User: The target is an aromatic ring hydroxylase from Archangiaceae, possibly one domain of it, and the binder is an antibody Fv.
Target sequence: MSVRESIADLVARYAWAYDTRDWDALIACFTPDASLTLRVTGGDLVGPFRGHAEIMRLMRDSAAAQDDRRRHVCTNLVVDLSGPGAATARSYLTLISVRDGRLDVLSTGTYTDEVVQAGESWRLRSRHIELDLPSDGRRPR
Starting heavy and light chains, each numbered straight through from its first residue: VH: QVQLQESGPGLVAPSQSLSITCTVSGFSLTYYAVNWVRQPPGKGLEWLGMIKSSGKTYYNSALKSRLSISKDNSKSQVFLKMNSLHTDDTARYYCARDNFLMMRYWGQGTTLTVSS VL: DIVLTQSPASLSASVGETVTITCRASGNAYSSIAWYQQKQGKSPQLLVYYANKLVDGVPSRFSGSGSGTQYSLKINSLQPEDFGSYYCQHRPGYSITFGGGTKLEIK

Predicted structure:
């Protein structure tokens, strides 16, 4: 499997793990010292959340507050190698929500990732989530 | 500029109902949650509830039976209703915007007095 | 719901001193703790979220720490403008509680 294919799989495994609440799979996407930041464009930077404990607490809290079925659809992956076993990955996020029989695009955004190789697998050393709209809910109608 | 402003009746008799309006500007209620918090004179802060951008509501469990939060997105207004008022509901009532882990922007608050 | 107990309820200190305010949770708060400052006659102002994340624009003399059931707000080199009340808050998603508050008076 090429480096790009492995990083594409990592980005997909993150989304799959969160959407299915597979917390063991999600924590495995991160290095032990990883960091996570996020911002709604034009707003405050949130984070950094550092290490497995802080990141996973954020993920569990966020999922517990959500009462919809979500799909994190990741596309437009660009991988730039930055050294041996290191790369930057950028991708688009389309966040889709199903609630009460209704399907909505909840938000769009980008992931900017630092990824590192650990053995045969790749892991996120850092992820920045830039959202075009808050992920709190969908536009009511 | 993000702004929130509360307006209410000021004075209400016991056993009556309260309605307070939070008018927001500089952001859309279709994207942001709003919280209600009160503070009795000389006392601490008490969270009352929130309404999410989706319209989903959550309430302080001790007060849930008396509270209702709603909104009108087109008017940029959030409404707090409270039934069966007591004199100890006398407080300053705030609305505040929630933005992912942050309750950063607050209104100036409006004082409600429940007369005896 | 988790109950938050702040201590001390009131505190007097001189300019330049370092003070620490504590917030004890009745159960594991998992670092979902925020700290607010409220100056007399004003709305609360967020200082710290998620136990130790400082809000942009808040002076670096403020810091939050803690885990589990024990959390603290520390103010290094106390300034006259730091006078007021401080509240901790637990926010595990869509349920929010506040501590009882700590009144900080400058000598």
């Amino acid at each position: 499997m090429s480096v790009r294919e492995s990083i594409a799989d990592l980005v997909a495994r993150y989304a799959w793990a969160y959407d299915t609440r597979d917390w063991d799979a999600l924590i495995a996407c991160f290095t032990p010292d990883a960091s996570l930041t996020l911002r709604v464009t034009g707003g405050d930077l949130v984070g950094p959340f550092r290490g497995h404990a802080e990141i996973m607490r954020l993920m569990r809290d966020s999922a517990a507050a959500q009462d919809d079925r979500r799909r994190h659809v990741c596309t437009n992956l660009v991988v730039d190698l930055s050294g041996p076993g290191a790369a930057t990955a950028r991708s688009y996020l389309t966040l889709i929500s199903v609630r009460d029989g209704r399907l909505d695009v909840l938000s769009t955004g980008t992931y900017t990732d630092e990824v590192v190789q650990a053995g045969e697998s790749w892991r996120l050393r850092s992820r920045h989530i830039e959202l075009d709209l808050p992920s709190d809910g969908r536009r009511p109608r | 500029q993000v702004q929130l402003q509360e307006s209410g009746p000021g004075l209400v008799a016991p056993s009556q109902s309260l309605s307070i309006t939070c008018t927001v500007s500089g952001f859309s209620l279709t994207y942001y949650a709003v919280n209600w918090v009160r503070q009795p004179p000389g006392k601490g802060l008490e969270w009352l509830g929130m309404i999410k951008s989706s319209g989903k509501t959550y309430y302080n469990s001790a007060l849930k039976s008396r509270l209702s939060i709603s909104k009108d997105n087109s008017k940029s207004q959030v409404f707090l209703k409270m039934n069966s008022l007591h004199t100890d509901d006398t407080a300053r009532y705030y609305c505040a915007r929630d933005n992912f882990l942050m309750m950063r922007y607050w209104g100036q608050g409006t004082t409600l007095t429940v007369s005896s | 719901d988790i109950v938050l107990t702040q201590s001390p309820a009131s505190l007097s200190a001189s300019v330049g001193e370092t003070v620490t305010i504590t917030c004890r949770a009745s159960g594991n708060a998992y670092s979902s703790i925020a700290w607010y400052q409220q100056k007399q006659g004003k709305s609360p102002q967020l200082l710290v979220y998620y136990a130790n994340k400082l809000v942009d624009g808040v002076p670096s003399r403020f810091s939050g720490s803690g885990s589990g059931t024990q959390y603290s707000l520390k103010i290094n080199s106390l300034q006259p403008e730091d006078f007021g009340s401080y509240y901790c808050q637990h926010r595990p998603g869509y349920s929010i509680t506040f501590g009882g508050g700590t009144k900080l008076e400058i000598k």
The structures and binding effects discussed here are all computed estimates, and only experiments could confirm them. The first variant has four mutations: leucine in place of heavy Tyr31, tryptophan in place of heavy Leu101, and aspartate in place of both light Tyr30 and light Tyr50. Is it predicted to strengthen or weaken binding to the target?

Reply: Predicted to weaken it, by a wide margin, so the starting design stays the incumbent. Light Tyr50, in CDR-L2, packs on the target's Phe49 and Leu58 and hydrogen-bonds to its Asp61. Aspartate there gives up the aromatic ring and brings negative charge towards an acidic residue, a likely part of the problem. Heavy Tyr31 (CDR-H1) touches the target's Leu133, Pro134 and Arg139, heavy Leu101 (CDR-H3) its Phe49, and light Tyr30 (CDR-L1) its Arg57. The variant's own placement is too uncertain to say what replaces these contacts, or which mutation matters most.

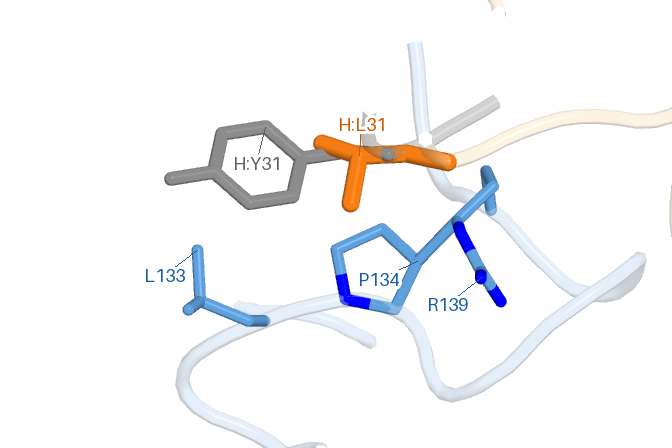
Leucine in place of heavy Tyr31, with the old side chain in gray, the new one in orange and the target's Leu133, Pro134 and Arg139 in blue. In every panel, a dashed line is a polar contact in that particular model; the text follows the consensus of the predictions, so the two can differ.

User: If it isn't too much trouble, could you let me know whether lysine in place of heavy Arg104, tyrosine in place of light Ser32 and lysine in place of light Tyr50 are likely to hurt the interaction?

Reply: Yes, together they likely hurt it badly, and the incumbent is unchanged. Heavy Arg104, in CDR-H3, forms a salt bridge with the target's Asp44, while light Ser32 and light Tyr50 both hydrogen-bond to its Asp61. Lysine at light 50 has a charge that could suit Asp61, but it lacks the ring that packs on Phe49 and Leu58, which may be the greater loss. Again the variant's position on the target can't be trusted, so the blame can't be divided.

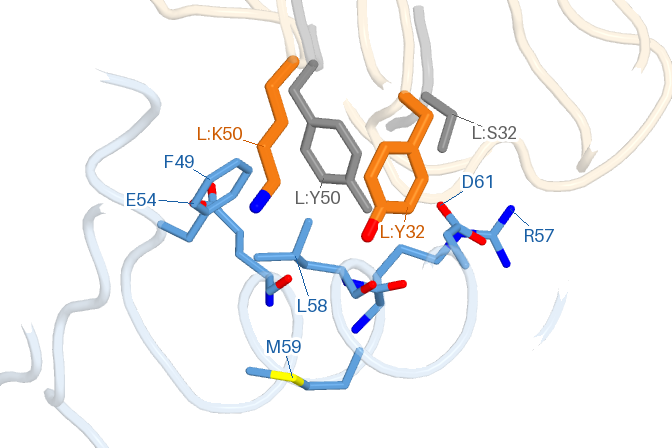
Lysine in place of light Tyr50 and tyrosine in place of light Ser32, laid onto the earlier pose near the target's Phe49, Glu54, Arg57, Leu58, Met59 and Asp61.

User: Are glycine in place of heavy Phe100, threonine in place of light Tyr50 and asparagine in place of light Tyr94 expected to be affinity-enhancing or affinity-reducing?

Reply: Expected to be reducing, plainly so, and the incumbent stands. Heavy Phe100, in CDR-H3, packs on the target's Leu38 and Val46. Glycine has no side chain to do that, leaving only a backbone hydrogen bond to Gly137. Light Thr50 still touches Phe49 but loses Leu58 and Asp61. Light Asn94, in CDR-L3, keeps its contact with Ala65 and adds a hydrogen bond to that residue's backbone. The likeliest cost is the lost hydrophobic and aromatic surface, though the whole binder also shifts.

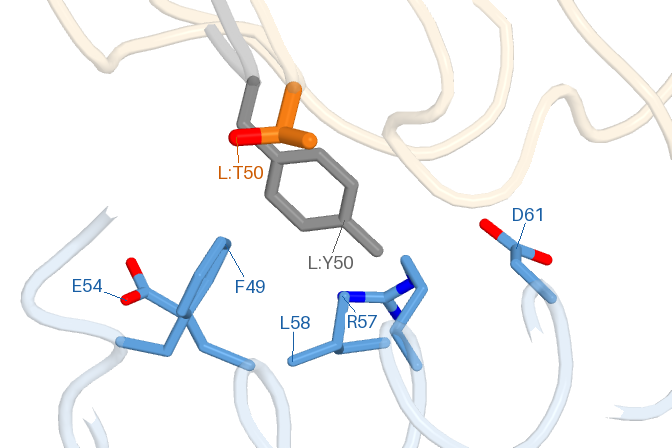
Threonine in place of light Tyr50, near the target's Phe49, Glu54, Arg57, Leu58 and Asp61.

User: Suppose the incumbent acquires tyrosine in place of heavy Asn99, aspartate in place of light Tyr30 and tryptophan in place of light Tyr50. Which direction would binding move?

Reply: Upward, most likely, and by a large predicted step. All three mutations are carried forward in a new incumbent. Heavy Asn99, in CDR-H3, has no steady contact with the target. Tyr99 packs on Val40, Gly43 and Asp44, and its side chain hydrogen-bonds to the backbone of Val40 and Asp44. Light Trp50 loses the hydrogen bond to Asp61 but packs on Phe49, Glu54, Arg57 and Leu58. Light Asp30 looks less helpful, since it sits near the like-charged Asp61. The new aromatic contacts probably contribute, but no single mutation can claim the gain.

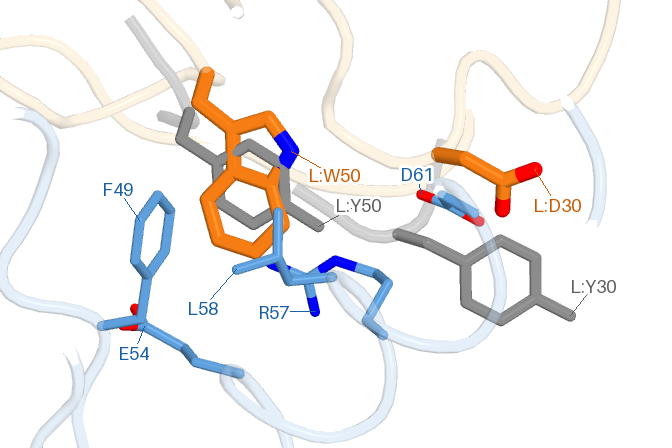
Tryptophan in place of light Tyr50 and aspartate in place of light Tyr30, near the target's Phe49, Glu54, Arg57, Leu58 and Asp61.

User: Does this set do anything to binding at all: histidine in place of heavy Lys52, glutamate in place of heavy Tyr99, valine in place of heavy Leu101 and tryptophan in place of light Tyr49?

Reply: Yes, it is predicted to weaken it severely, so the incumbent holds. Glutamate at heavy 99 replaces a ring that packs beside the target's Asp44, and putting a negative charge near that acid is a plausible fault. Heavy Leu101 packs on Phe49, and the side chain of light Tyr49, a framework residue, hydrogen-bonds to the backbone of Gly47. Heavy Lys52, in CDR-H2, only sits near the like-charged Arg138. No dependable placement emerges for the variant, so the four effects stay tangled.

User: Next come histidine in place of heavy Lys52, tyrosine in place of heavy Ser53, valine in place of heavy Met102 and methionine in place of light Asp56. Is this variant predicted to strengthen or weaken binding?

Reply: Predicted to weaken it, again by a lot, and nothing is carried forward. Locally, heavy Tyr53 in CDR-H2 looks productive: it packs on the target's Asp136, Arg138 and Arg139, where Ser53 makes only slight contact. But in CDR-H3, Val102 loses Met102's packing on Asp44 and Val46, Leu101 leaves Phe49, and Arg104 no longer packs on Asp44. The smaller valine may account for part of that. Contacts gained at one edge evidently don't guarantee a better prediction overall.

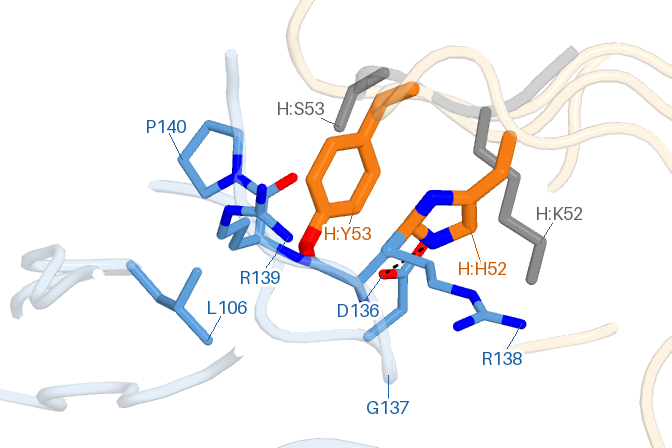
Tyrosine in place of heavy Ser53 and histidine in place of heavy Lys52, near the target's Leu106, Asp136, Gly137, Arg138, Arg139 and Pro140.

User: Could you let me know whether isoleucine in place of heavy Tyr31, asparagine in place of light Lys53 and histidine in place of light Arg91 are likely to hurt the interaction?

Reply: Yes, they likely hurt it greatly, and the incumbent remains. Light Lys53, in CDR-L2, forms a salt bridge with the target's Glu54, hydrogen-bonds to the backbone of Pro48 and packs on Phe49. Uncharged Asn53 keeps only a faint touch on Phe49, so the missing positive charge is a reasonable suspect. The binder also shifts, moving heavy residue 31 from Leu133 and Pro134 to Val40, Gly42 and Gly43. Light residue 91 has no steady contact either way.

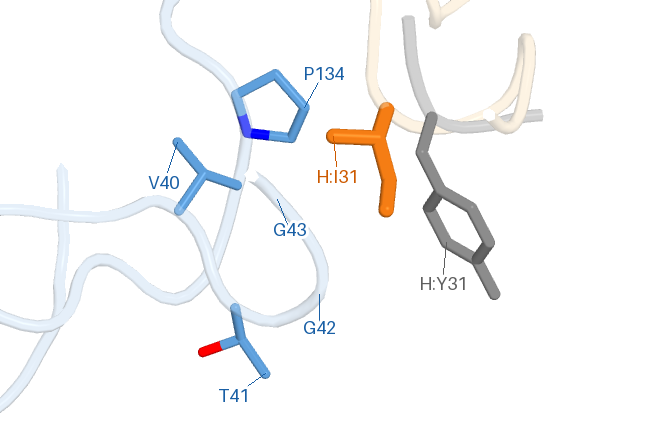
Isoleucine in place of heavy Tyr31, with the old binder laid onto the new pose near the target's Val40, Thr41, Gly42, Gly43 and Pro134.

User: Are tryptophan in place of heavy Tyr31 and arginine in place of heavy Lys52 expected to be affinity-enhancing or affinity-reducing?

Reply: Expected to be neither; the prediction is about level, so the incumbent is kept. Heavy Trp31 still packs on the target's Leu133 and Pro134 and adds Arg139. Heavy Arg52 keeps the positive charge of Lys52 and makes only light contact with Ala65 and Asp136. Both swaps preserve the general character of the side chain, which probably explains the small effect.

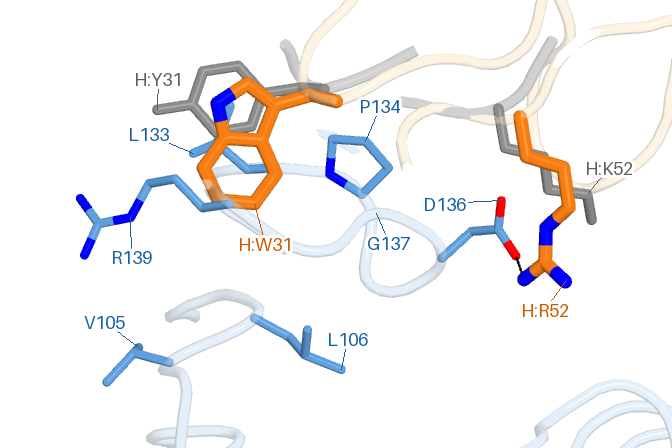
Tryptophan in place of heavy Tyr31 and arginine in place of heavy Lys52, near the target's Val105, Leu106, Leu133, Pro134, Asp136, Gly137 and Arg139.

User: Suppose the incumbent acquires four heavy-chain mutations: tyrosine in place of Lys52, leucine in place of Ser54, glycine in place of Arg104 and aspartate in place of Tyr105. Which way would binding move?

Reply: Downward, most likely, and clearly, so none is adopted. CDR-H2 gains contacts: Tyr52 packs on the target's Arg138, and Leu54 on Gly137, Arg138 and Arg139. In CDR-H3, however, Gly104 cannot replace Arg104's salt bridge with Asp44, and Leu101 and Met102 lose their packing on Phe49 and Asp44. Losing the charge pair with Asp44 is the simplest explanation, although Asp105 also adds negative charge to the same loop.

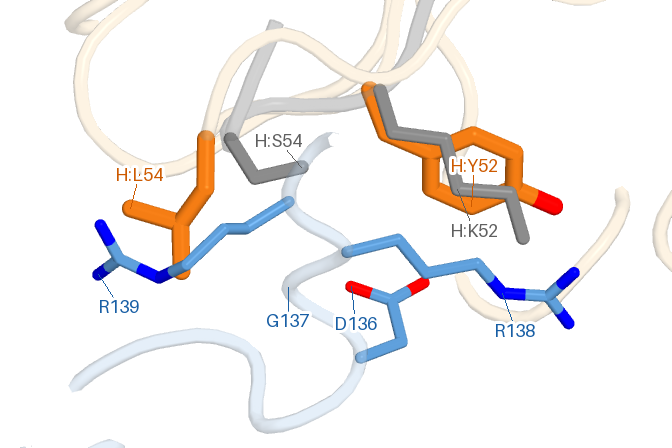
Leucine in place of heavy Ser54 and tyrosine in place of heavy Lys52, near the target's Asp136, Gly137, Arg138 and Arg139.

User: Do proline in place of light Ser31 and glutamate in place of light Tyr49 do anything to binding at all?

Reply: Yes, they are predicted to weaken it sharply, and the incumbent stays put. Light Tyr49's side chain hydrogen-bonds to the backbone of the target's Gly47; Glu49 loses that bond and only grazes Val46. This is the clearest local loss, and a likely contributor. Light residue 31, in CDR-L1, makes slight contact with Arg57 before and after. Heavy Ala33 and Ser53 gain hydrogen bonds to Asp136, but these don't rescue the prediction.

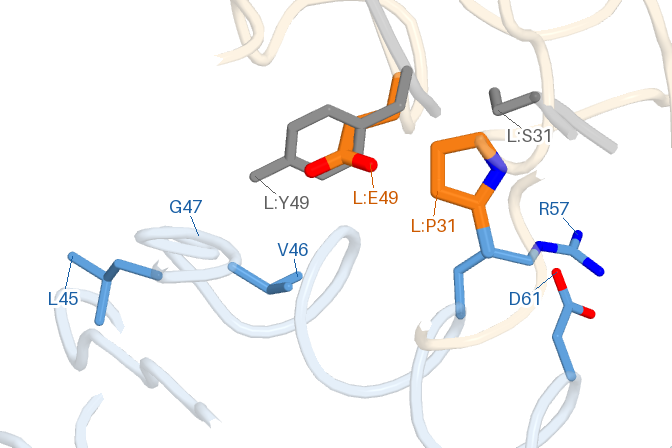
Glutamate in place of light Tyr49 and proline in place of light Ser31, near the target's Leu45, Val46, Gly47, Arg57 and Asp61.

User: Now take glycine in place of heavy Tyr31, alanine in place of heavy Ser53, tyrosine in place of light Trp50 and aspartate in place of light Pro92. Is that predicted to strengthen or weaken binding?

Reply: Neither; predicted binding stays about the same, and the incumbent is retained. Heavy Gly31 gives up the packing on the target's Leu133 and Pro134, while heavy Ala53 gains packing on Asp136 and Gly137. Light Tyr50 loses Glu54 but restores the hydrogen bond to Asp61 and still packs on Phe49, Arg57 and Leu58. Light residue 92 has no steady contact in either version. Gains and losses may simply cancel.

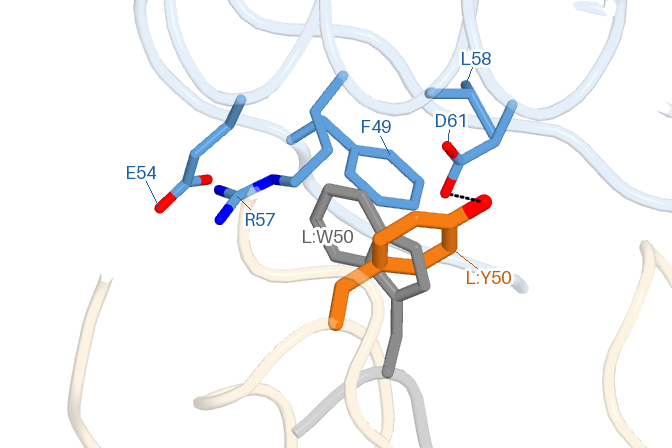
Tyrosine in place of light Trp50, near the target's Phe49, Glu54, Arg57, Leu58 and Asp61.

User: Are serine in place of heavy Ala33, alanine in place of heavy Ser53, glycine in place of light Ser31 and tyrosine in place of light Trp50 likely to hurt the interaction?

Reply: No, together they should actually help, by a plain margin. All four enter the new incumbent, which returns light residue 50 to its starting tyrosine. Heavy Ser33, in CDR-H1, gains a hydrogen bond to the target's Asp136, a sensible polar match for an acid. Light Tyr50 again bonds to Asp61, and heavy Tyr58 gains a hydrogen bond to Asp67. Heavy Ala53 and light Gly31 make only slight contacts. The previous variant shares the mutations at heavy 53 and light 50 without improving, but its other changes prevent a clean comparison.

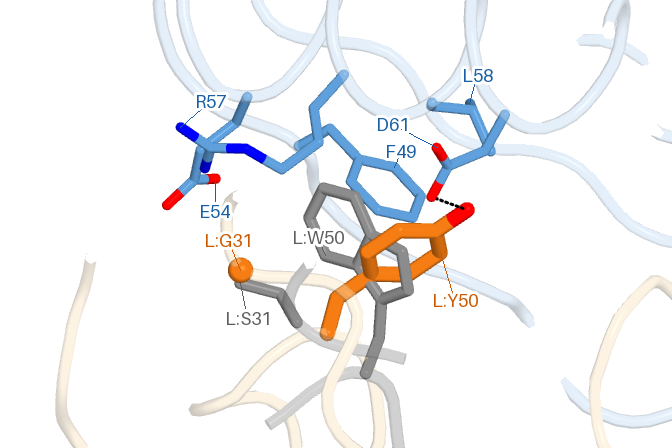
Tyrosine in place of light Trp50 and glycine in place of light Ser31, near the target's Phe49, Glu54, Arg57, Leu58 and Asp61.

User: Are phenylalanine in place of both heavy Ser33 and heavy Tyr99, and tryptophan in place of light Asp30, expected to be affinity-enhancing or affinity-reducing?

Reply: Expected to be reducing, by a large amount, so the incumbent survives. Each mutation removes a polar contact. Heavy Phe33 loses the hydrogen bond to the target's Asp136, and heavy Phe99 loses those to the backbone of Val40 and Asp44. Light Trp30 loses the salt bridges Asp30 now makes with Arg57 and Arg60. Some packing remains at all three positions, so the lost polar and charged contacts are the likelier cause, in unknown proportions.

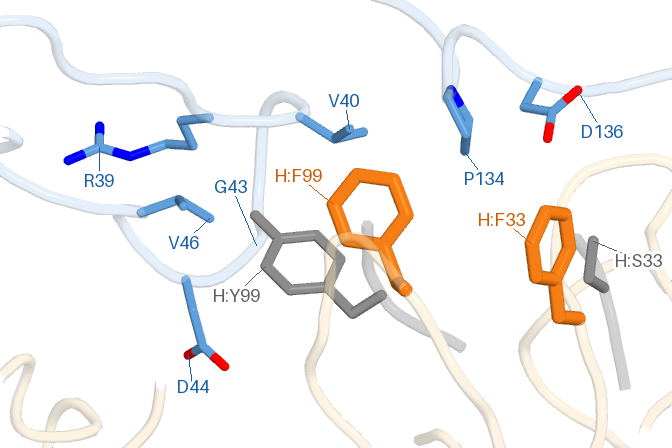
Phenylalanine in place of heavy Tyr99 and heavy Ser33, near the target's Arg39, Val40, Gly43, Asp44, Val46, Pro134 and Asp136.

User: Suppose the incumbent acquires glycine in place of heavy Tyr32, phenylalanine in place of light Tyr50 and serine in place of light Asp56. Which direction would binding move?

Reply: Probably nowhere; the prediction stays flat and the incumbent is unchanged. Light Phe50 loses the hydrogen bond to the target's Asp61 but packs on the same residues as Tyr50: Phe49, Arg57, Leu58 and Asp61. That suggests the ring matters more than the hydroxyl. Heavy Gly32 gives up packing on Pro134, while light Ser56 removes a negative charge near Asp44, so a small gain could be hiding a small loss.

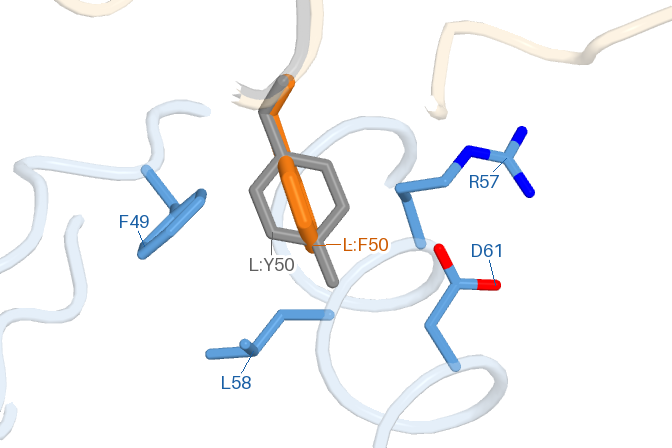
Phenylalanine in place of light Tyr50, near the target's Phe49, Arg57, Leu58 and Asp61.

User: Do valine in place of heavy Ser33, tyrosine in place of heavy Phe100, phenylalanine in place of heavy Met102 and lysine in place of light Gly93 do anything to binding at all?

Reply: Yes, they are predicted to weaken it, plainly, and the incumbent stays. Heavy Phe100 packs on the target's Leu38, Arg39, Val40, Val46 and Leu131; Tyr100 keeps only Leu38. Heavy Val33 loses the hydrogen bond to Asp136, and Phe102 finds no steady contact. Light Lys93 does pack on Ala64. The added polarity of tyrosine may suit this largely hydrophobic patch poorly, but the mutations aren't separated.

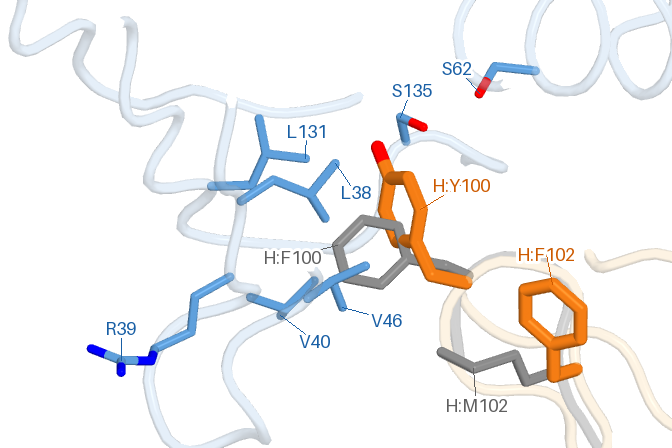
Tyrosine in place of heavy Phe100 and phenylalanine in place of heavy Met102, near the target's Leu38, Arg39, Val40, Val46, Ser62, Leu131 and Ser135.

User: Is the variant with aspartate in place of light Ser32 and arginine in place of light Lys53 predicted to strengthen or weaken binding?

Reply: Predicted to weaken it, clearly, so the incumbent persists. Light Ser32 hydrogen-bonds to the target's Asp61, whereas Asp32 places like charge beside it, the probable source of trouble. Light Arg53 keeps the salt bridge with Glu54, the hydrogen bond to the backbone of Pro48 and the packing on Phe49. Light Asp30 also loses its salt bridges with Arg57 and Arg60.

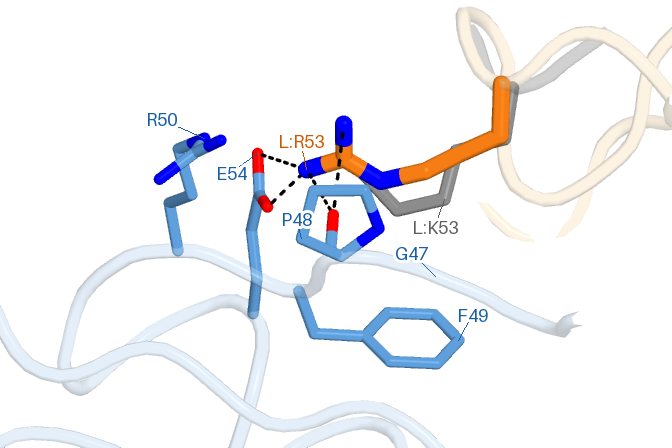
Arginine in place of light Lys53, near the target's Gly47, Pro48, Phe49, Arg50 and Glu54.

User: Are leucine in place of heavy Tyr31 and asparagine in place of light Tyr94 likely to hurt the interaction?

Reply: No, the pair should actually help, plainly, and both mutations are carried forward. The contacts don't really explain why. Heavy Leu31 still packs on the target's Leu133 and Pro134 but gives up Arg138. Light Asn94 keeps its packing on Ala65 and the hydrogen bond to that residue's backbone, but loses the one to Gln66. Heavy Met102 gains packing on Val46. Each mutation also appears in an earlier, weaker variant with different companions, so context evidently matters.

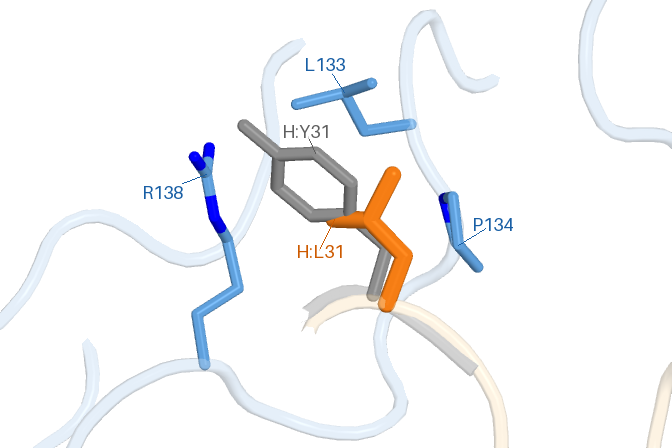
Leucine in place of heavy Tyr31, near the target's Leu133, Pro134 and Arg138.

User: Which design is best overall, and how does it differ from the start?

Reply: The last incumbent is the best, with predicted binding far stronger than the start. Its heavy chain carries Leu31, Ser33, Ala53 and Tyr99; its light chain carries Asp30, Gly31 and Asn94.
Final heavy and light chains: VH: QVQLQESGPGLVAPSQSLSITCTVSGFSLTLYSVNWVRQPPGKGLEWLGMIKASGKTYYNSALKSRLSISKDNSKSQVFLKMNSLHTDDTARYYCARDYFLMMRYWGQGTTLTVSS VL: DIVLTQSPASLSASVGETVTITCRASGNADGSIAWYQQKQGKSPQLLVYYANKLVDGVPSRFSGSGSGTQYSLKINSLQPEDFGSYYCQHRPGNSITFGGGTKLEIK

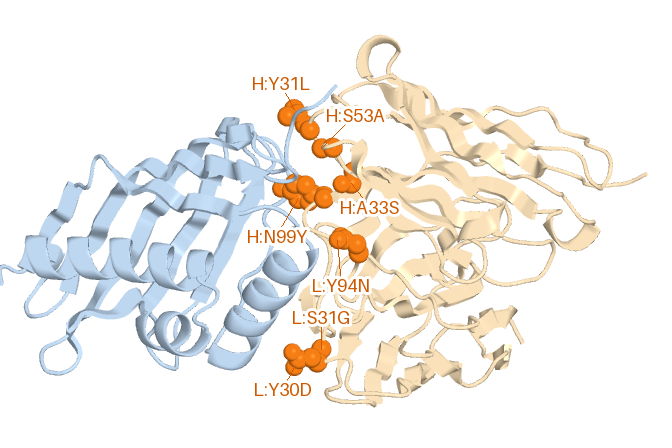
The whole final complex, with the target in pale blue, the binder in pale orange and the side chains that differ from the start as orange spheres.

User: What does this target want from a binder?

Reply: The predictions favor a hydrophobic and aromatic core ringed by well-matched charges. In CDR-H3, they favor tyrosine at heavy 99, which combines packing with hydrogen bonds to the target's backbone, and phenylalanine at heavy 100, against Leu38, Val40, Val46 and Leu131. At light 50 they favor an aromatic ring over Phe49 and Leu58: tyrosine, tryptophan and phenylalanine all appear in variants that hold up, while aspartate, lysine and threonine appear only in weaker ones.

Around that core, positive charge suits the target's acids: heavy Arg104 faces Asp44, heavy Lys56 faces Asp67 and light Lys53 faces Glu54. Light Asp30 can pair with Arg60. Small polar serines suit heavy 33, near Asp136, and light 32, near Asp61. Light Tyr49 is best left alone, as both replacements fall in much weaker variants. Heavy 31 is more forgiving: leucine, tryptophan and glycine each appear in a variant that holds level or improves.

What to avoid is negative charge near Asp44 or Asp61, the loss of side-chain bulk at heavy 100, and trading CDR-H3 contacts for extra ones around Arg138. Most mutations were tried in groups, so these are leanings rather than proven rules for single positions.